Mutations in a nanobody designed against a Pseudomonadota antibiotic biosynthesis monooxygenase

Target monooxygenase: MIHVIAIITAKPGKRAEILKNFKDNVPAVHAEKGCIEYGATVDVEGGPFAKFGPDTFVVVEKWETMEDLKAHGASEHMKAYGAKNKDLVANRAVHVLSPA

Starting nanobody: AVQLQASGGGFVQPGGSLRLSCAASGFTLSLYNIGWFRQAPGKEREFVSYINSDGSTTYYADSVKGRFTISRDNSKNTVYLQMNSLRAEDTATYYCAKGNSFYPPDALEGYFYWGQGTQVTVSS

Here is the predicted structure of the unmutated complex.
């Protein structure tokens, strides 16, 4: 089982547009072989917690195998999603993790 | 696309019981949250029950609470829906699907891997 944390920072004012494109792509990702979990998260409102900020969202993922994750990254719907977002994203940090 | 297969339906008299199974080939079902839905002719799919990947959390629609029990046997790579005290209004095609933990357990839009359902008919 492979965990992924993808920290995506949008250009100012562009997070909502990326999140819409993300949501439109979710059904295609969930149809992939080995997709266990795939969803976007944002900071909770309020509280004493550290925050990523209003331009950032975090994609939380689980995949059965590394091979499934690699096929995900090479898929046509991910290429199309990436193309829609090419001028909207300021930064991306992707962490691929094993269970401890 | 990968699909989940529901099986075990049939004809039963009111008050009877059936056990449905949800299986998939080629992947490990125990890694997934699973929901059961049903659809009567001319109606929308409605939520029936949910179980998370390790079985620690379950939910039921109010219409089936106390009569239906969802369970999983991860050694057999299978999820079950035990249906007791069946009623005519339980007549439907039953489907299982993979849940998305970013949606409420009863939200249809959070479910994927829909396959062919299994028919349950409750009639005297």
């Amino acid at each position: 089982m492979i965990h992924v944390i993808a920290i995506i920072t949008a250009k100012p004012g562009k997070r909502a547009e990326i999140l819409k494109n993300f949501k439109d792509n979710v059904p295609a990702v969930h149809a992939e072989k080995g997709c266990i979990e795939y969803g976007a998260t944002v900071d909770v409102e309020g509280g004493p917690f550290a925050k990523f900020g209003p331009d950032t969202f975090v994609v939380v993922e689980k995949w059965e195998t590394m091979e499934d994750l690699k096929a995900h990254g090479a898929s046509e719907h991910m290429k199309a999603y990436g193309a829609k977002n090419k001028d909207l994203v300021a930064n991306r940090a992707v962490h691929v993790l094993s269970p401890a | 696309a990968v699909q989940l297969q529901a099986s075990g339906g049939g004809f039963v008299q009111p008050g009877g019981s059936l056990r449905l199974s949800c299986a998939a080939s080629g992947f490990t079902l125990s890694l997934y949250n699973i929901g059961w839905f049903r659809q009567a002719p001319g109606k929308e799919r409605e939520f029936v029950s949910y179980i998370n990947s390790d079985g620690s959390t379950t939910y039921y629609a109010d219409s089936v609470k106390g009569r239906f029990t969802i369970s999983r046997d991860n050694s057999k790579n299978t999820v079950y829906l035990q249906m007791n005290s069946l009623r005519a209004e339980d007549t439907a095609t039953y489907y299982c699907a993979k849940g998305n933990s970013f949606y409420p357990p009863d939200a249809l839009e959070g479910y994927f891997y829909w396959g062919q359902g299994t028919q349950v008919t409750v009639s005297s």

The site spans a target helix bearing V26, H30 and A31, the loop from E32 to C35 and the strand from I36 to T41, with V60 and E64 nearby. From the binder's CDR1, L31 and Y32 lie against target I36 and reach E64. In CDR3, K98, N100, F112 and Y113 gather around target H30, while S101 and F102 meet the strand. Numbering is sequential along each chain and follows no antibody scheme. All structures are predicted, and the binding outcomes are computed from them rather than measured.

The S101N variant leaves predicted affinity about the same. Asparagine keeps the backbone and side-chain hydrogen bonds that serine makes to target E37, and its added packing against that glutamate brings no evident benefit. The starting design remains the running best.

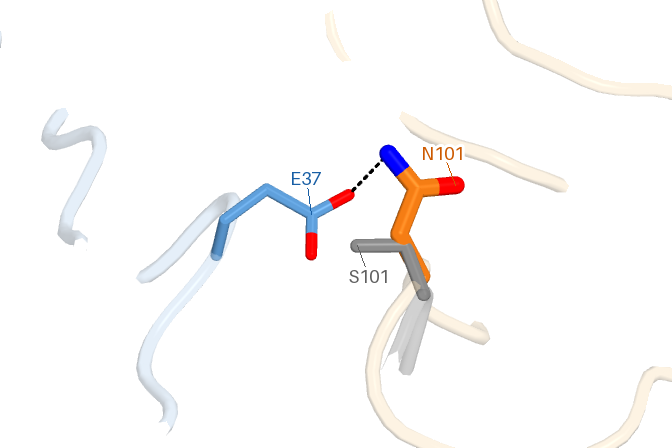
S101N beside target E37, with the old side chain in gray, the new one in orange and the target residue in blue. Only one of the repeated predictions is pictured each time, with dashes for its possible hydrogen bonds; the text counts only contacts that most of the models share.

K98Y is predicted to bind far more weakly. The lysine hydrogen-bonds to target H30 and rests against I36, whereas the tyrosine variant cannot be placed reliably on the target. A rigid ring is probably a poor substitute for the flexible, amine-tipped chain.

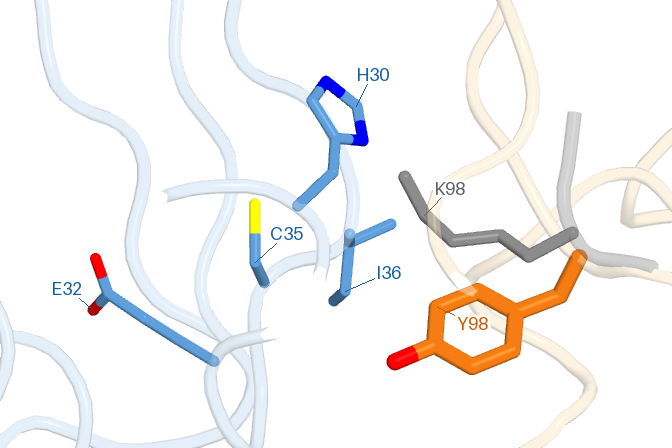
K98Y, overlaid on the earlier design's pose, with target H30, E32, C35 and I36.

With T28N, predicted affinity rises, and this variant becomes the running best. Threonine and asparagine at this CDR1 position both only graze target E64, so the contacts do not explain the gain.

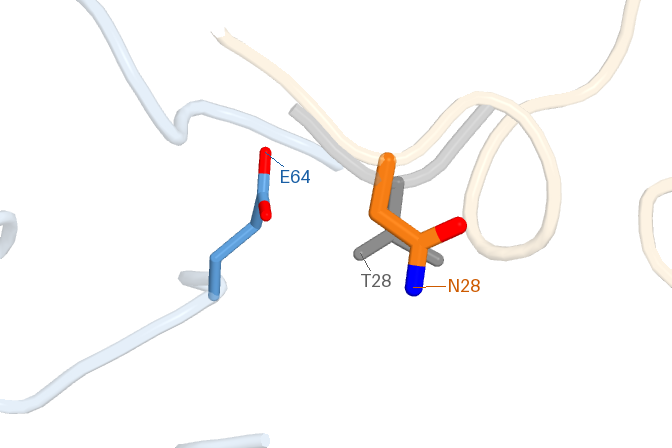
T28N and target E64.

F112L is predicted to destabilize the complex greatly. The phenylalanine lies against P27 and H30 of the target helix, and with leucine no dependable binding mode emerges. Leucine is also hydrophobic, so its branched shape may be what fits poorly.

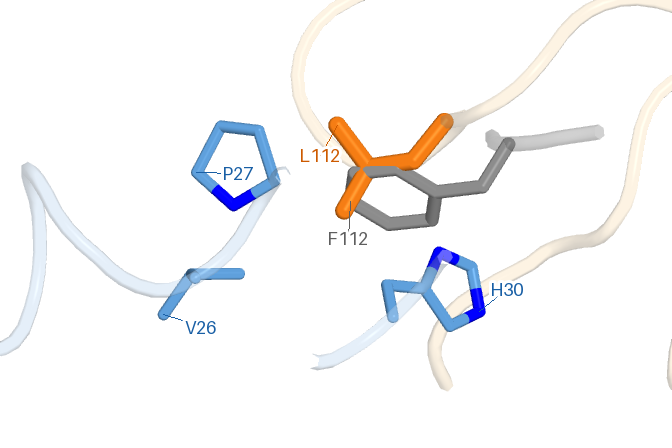
F112L with target V26, P27 and H30.

The double mutation F27N/Y32S lowers predicted affinity sharply. In the running best, binder Y32 packs against target I36 and E64 and hydrogen-bonds to the latter, while binder F27 only brushes E64. The variant's placement is uncertain. Losing the tyrosine's contacts is a plausible cause, but the two effects cannot be separated.

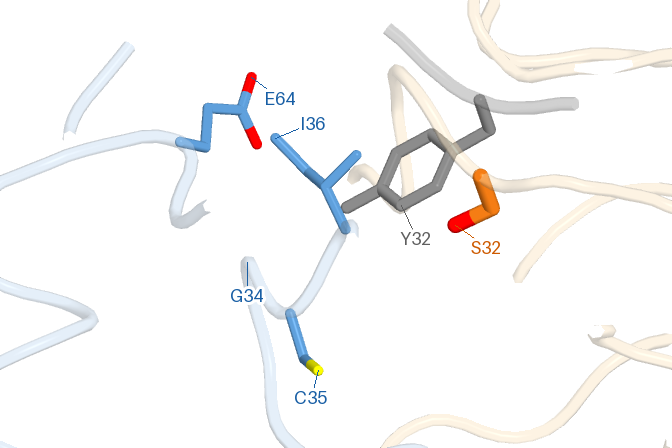
Y32S with target G34, C35, I36 and E64.

N100S/P104S is predicted to bind more tightly, and both mutations join T28N in the running best. Binder N100 packs against and hydrogen-bonds to target H30, whereas the shorter serine bonds to target E37, whose carboxylate is a natural partner for a hydroxyl. Position 104 has no lasting target contact either way, though removing a proline could alter the loop's flexibility. Neither mutation can be credited alone.

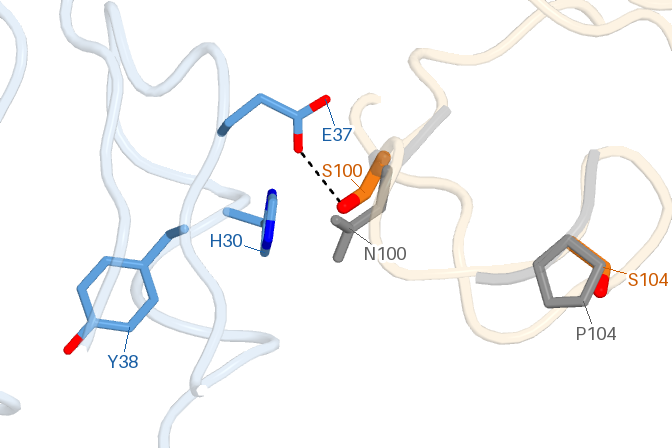
N100S and P104S with target H30, E37 and Y38.

Predicted affinity falls steeply with S101H. The serine holds target E37 through backbone and side-chain hydrogen bonds, and the histidine variant has no well-defined bound position. Since asparagine is tolerated in the starting design, the bulkier ring may exceed the room beside the strand.

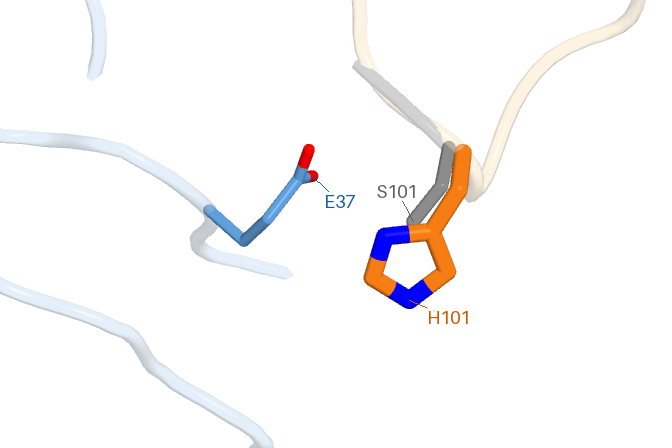
S101H and target E37.

S100R is predicted to destabilize the complex severely. It removes the hydroxyl that bonds to target E37, and no reliable arrangement of the two proteins results. Arginine could in principle pair with glutamate, but it may be too long for a position that accommodates serine or asparagine.

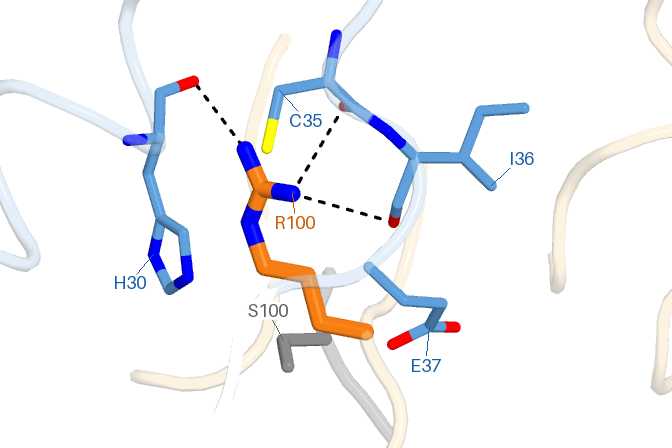
S100R with target H30, C35, I36 and E37.

F112A raises predicted affinity and is carried into the running best. Alanine still touches target H30, and contacts shift elsewhere. Binder N28 gains a backbone hydrogen bond to target E64, binder N33 bonds to target E37, and binder Y103 settles against target H30. Meanwhile, binder Y32 stops packing against E64, and K98 loses a hydrogen bond to H30. A methyl group may permit a reseating that leucine does not, although the leucine variant also lacks N100S/P104S, which limits the comparison.

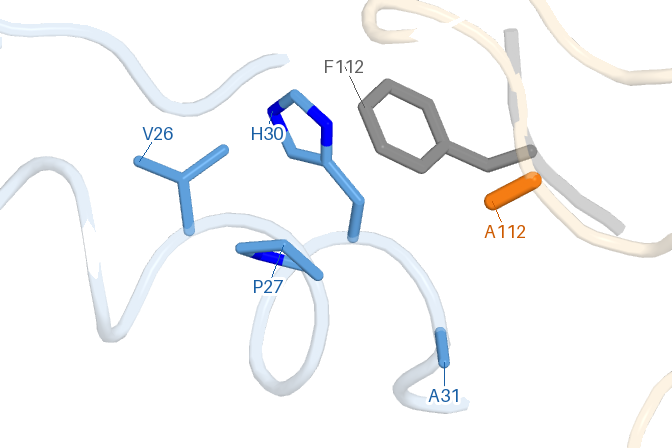
F112A with target V26, P27, H30 and A31.

The Y32F variant is predicted to bind more weakly. The ring stays against target I36, but the hydrogen bond to target E64 disappears. Because the side chains differ only by a hydroxyl, that bond appears to contribute.

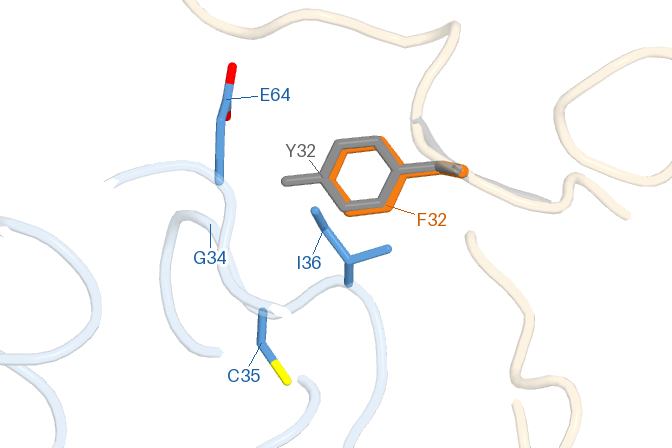
Y32F with target G34, C35, I36 and E64.

With G99F, predicted affinity falls. Like glycine, phenylalanine makes only marginal contact with target I36, but its neighbors rearrange. Binder S100 leaves target E37 for H30 and the backbone of C35, and the backbone hydrogen bonds from binder S101 to E37 and binder N28 to E64 are lost. Glycine may allow a loop shape that keeps these bonds aligned.

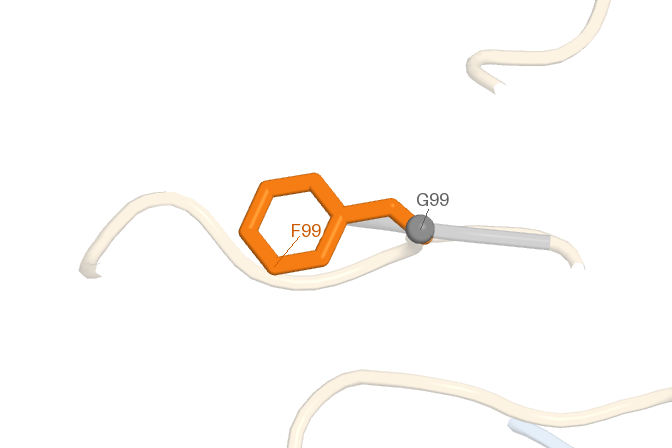
G99F, with no target residue near enough to be drawn.

Y32L is predicted to bind much more weakly. Leucine still meets target I36 but cannot hydrogen-bond to E64. The contacts that binder N28, N33 and Y103 gain with F112A also vanish, while binder V2 reaches target A31 and K98 re-engages H30. The larger penalty than for phenylalanine suggests that the aromatic ring helps position CDR1.

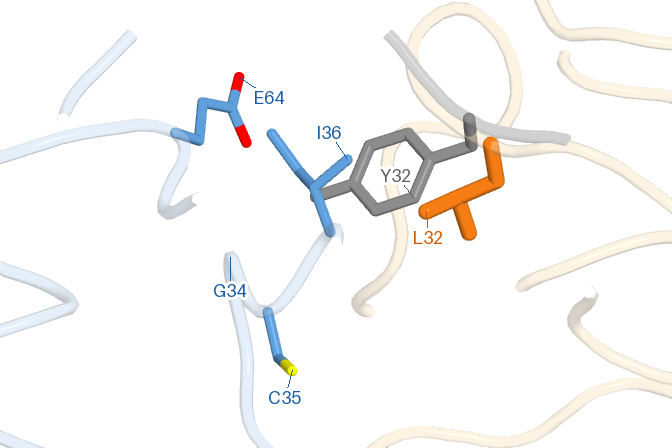
Y32L with target G34, C35, I36 and E64.

For F27E/G110R, the drop in predicted affinity is large. Binder F27 and G110 only skim target E64 and H30, respectively, and the variant cannot be positioned with confidence. Repulsion between the new glutamate and E64, disturbed packing within CDR1 and crowding by arginine are all possible, but the contacts do not decide among them.

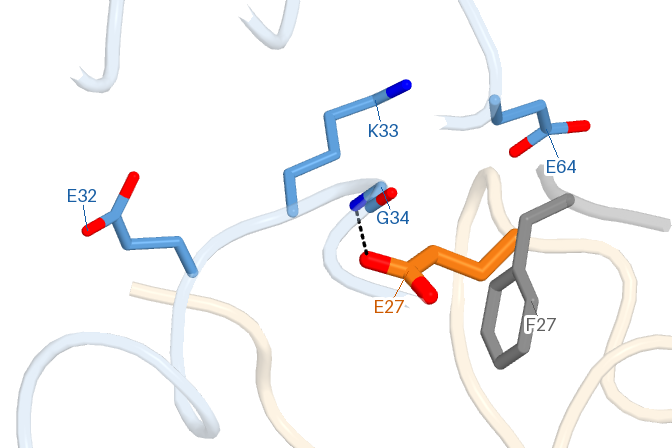
F27E with target E32, K33, G34 and E64.

F102Y is predicted to destabilize the complex. Both rings cover target E37, G39 and V60, but tyrosine exchanges contact with target Y38 for T41. Its hydroxyl may shift the ring or be costly to bury on this partly nonpolar patch.

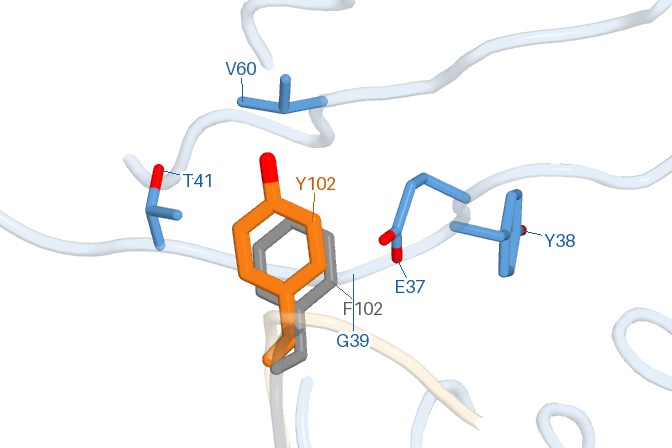
F102Y with target E37, Y38, G39, T41 and V60.

P105A makes essentially no difference to predicted affinity, and the running best keeps its proline. Neither residue contacts the target consistently, which fits the neutral outcome.

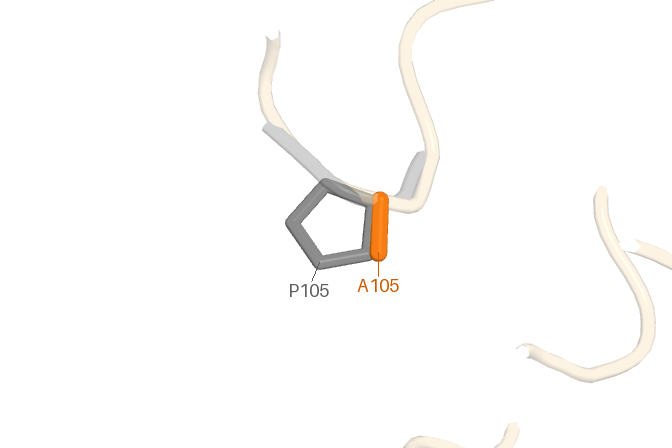
P105A, with no target residue close enough to show.

With Y32R, the nanobody is predicted to bind far more weakly. Tyrosine both lies against target I36 and bonds to E64, whereas the arginine variant yields no trustworthy complex. A positive charge near the glutamate apparently cannot replace the ring and its hydroxyl.

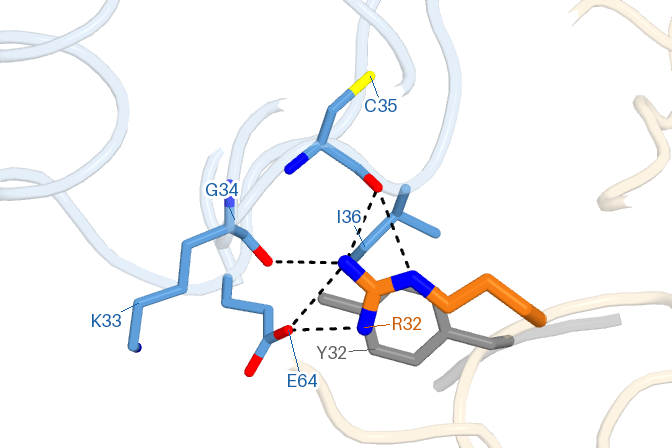
Y32R with target K33, G34, C35, I36 and E64.

N33V lowers predicted affinity greatly. The binder's asparagine donates a hydrogen bond to target E37, which valine's nonpolar side chain cannot do, and the variant's binding mode is unresolved. The missing polar partner is a likely cause, though valine's branching may also matter.

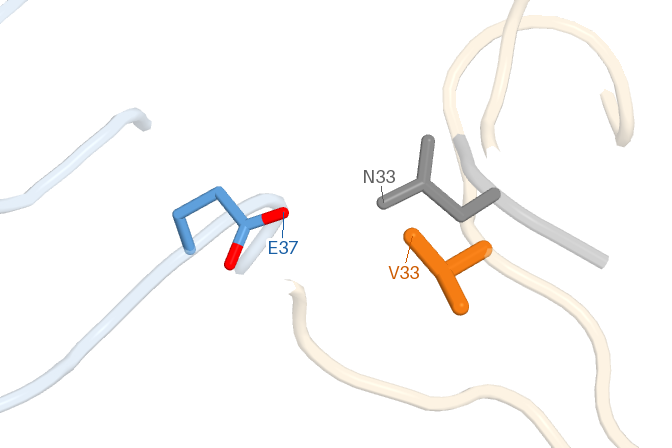
N33V and target E37.

The best design overall carries T28N/N100S/P104S/F112A. It is predicted to bind far more tightly than the starting nanobody, with moderate confidence in the modelled interface.

Final nanobody: AVQLQASGGGFVQPGGSLRLSCAASGFNLSLYNIGWFRQAPGKEREFVSYINSDGSTTYYADSVKGRFTISRDNSKNTVYLQMNSLRAEDTATYYCAKGSSFYSPDALEGYAYWGQGTQVTVSS

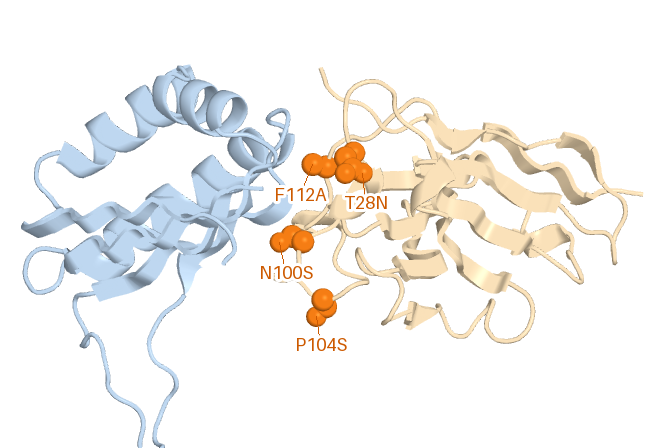
The whole final complex, with the target in pale blue, the binder in pale orange and the side chains that differ from the start as orange spheres.

The predictions favor a binder that surrounds target E37 with small hydrogen-bonding residues, here N33, S100 and S101, and flanks them with aromatic rings. Binder position 32 does best as tyrosine, with its ring on target I36 and its hydroxyl at E64, beside further contacts from binder N28 and L31. Position 102 prefers phenylalanine to tyrosine over target G39 and V60. Near the helix, binder K98 bonds to the backbone of target H30 and C35, Y103 and a small A112 rest against H30, and Y113 bonds to the backbone of target E32 and G34. The roles of binder L31, Y103 and Y113 are inferred from contacts alone.

The predictions disfavor the bulky replacements tried at binder positions 98 to 101, valine at 33, leucine at 112 and every tested substitute for Y32. Both variants that replace binder F27 also fare poorly, though each carries a second mutation. At the target's two glutamates, E37 and E64, the modelled complex is better served by well-placed neutral hydrogen-bond donors than by the arginines tried in their place.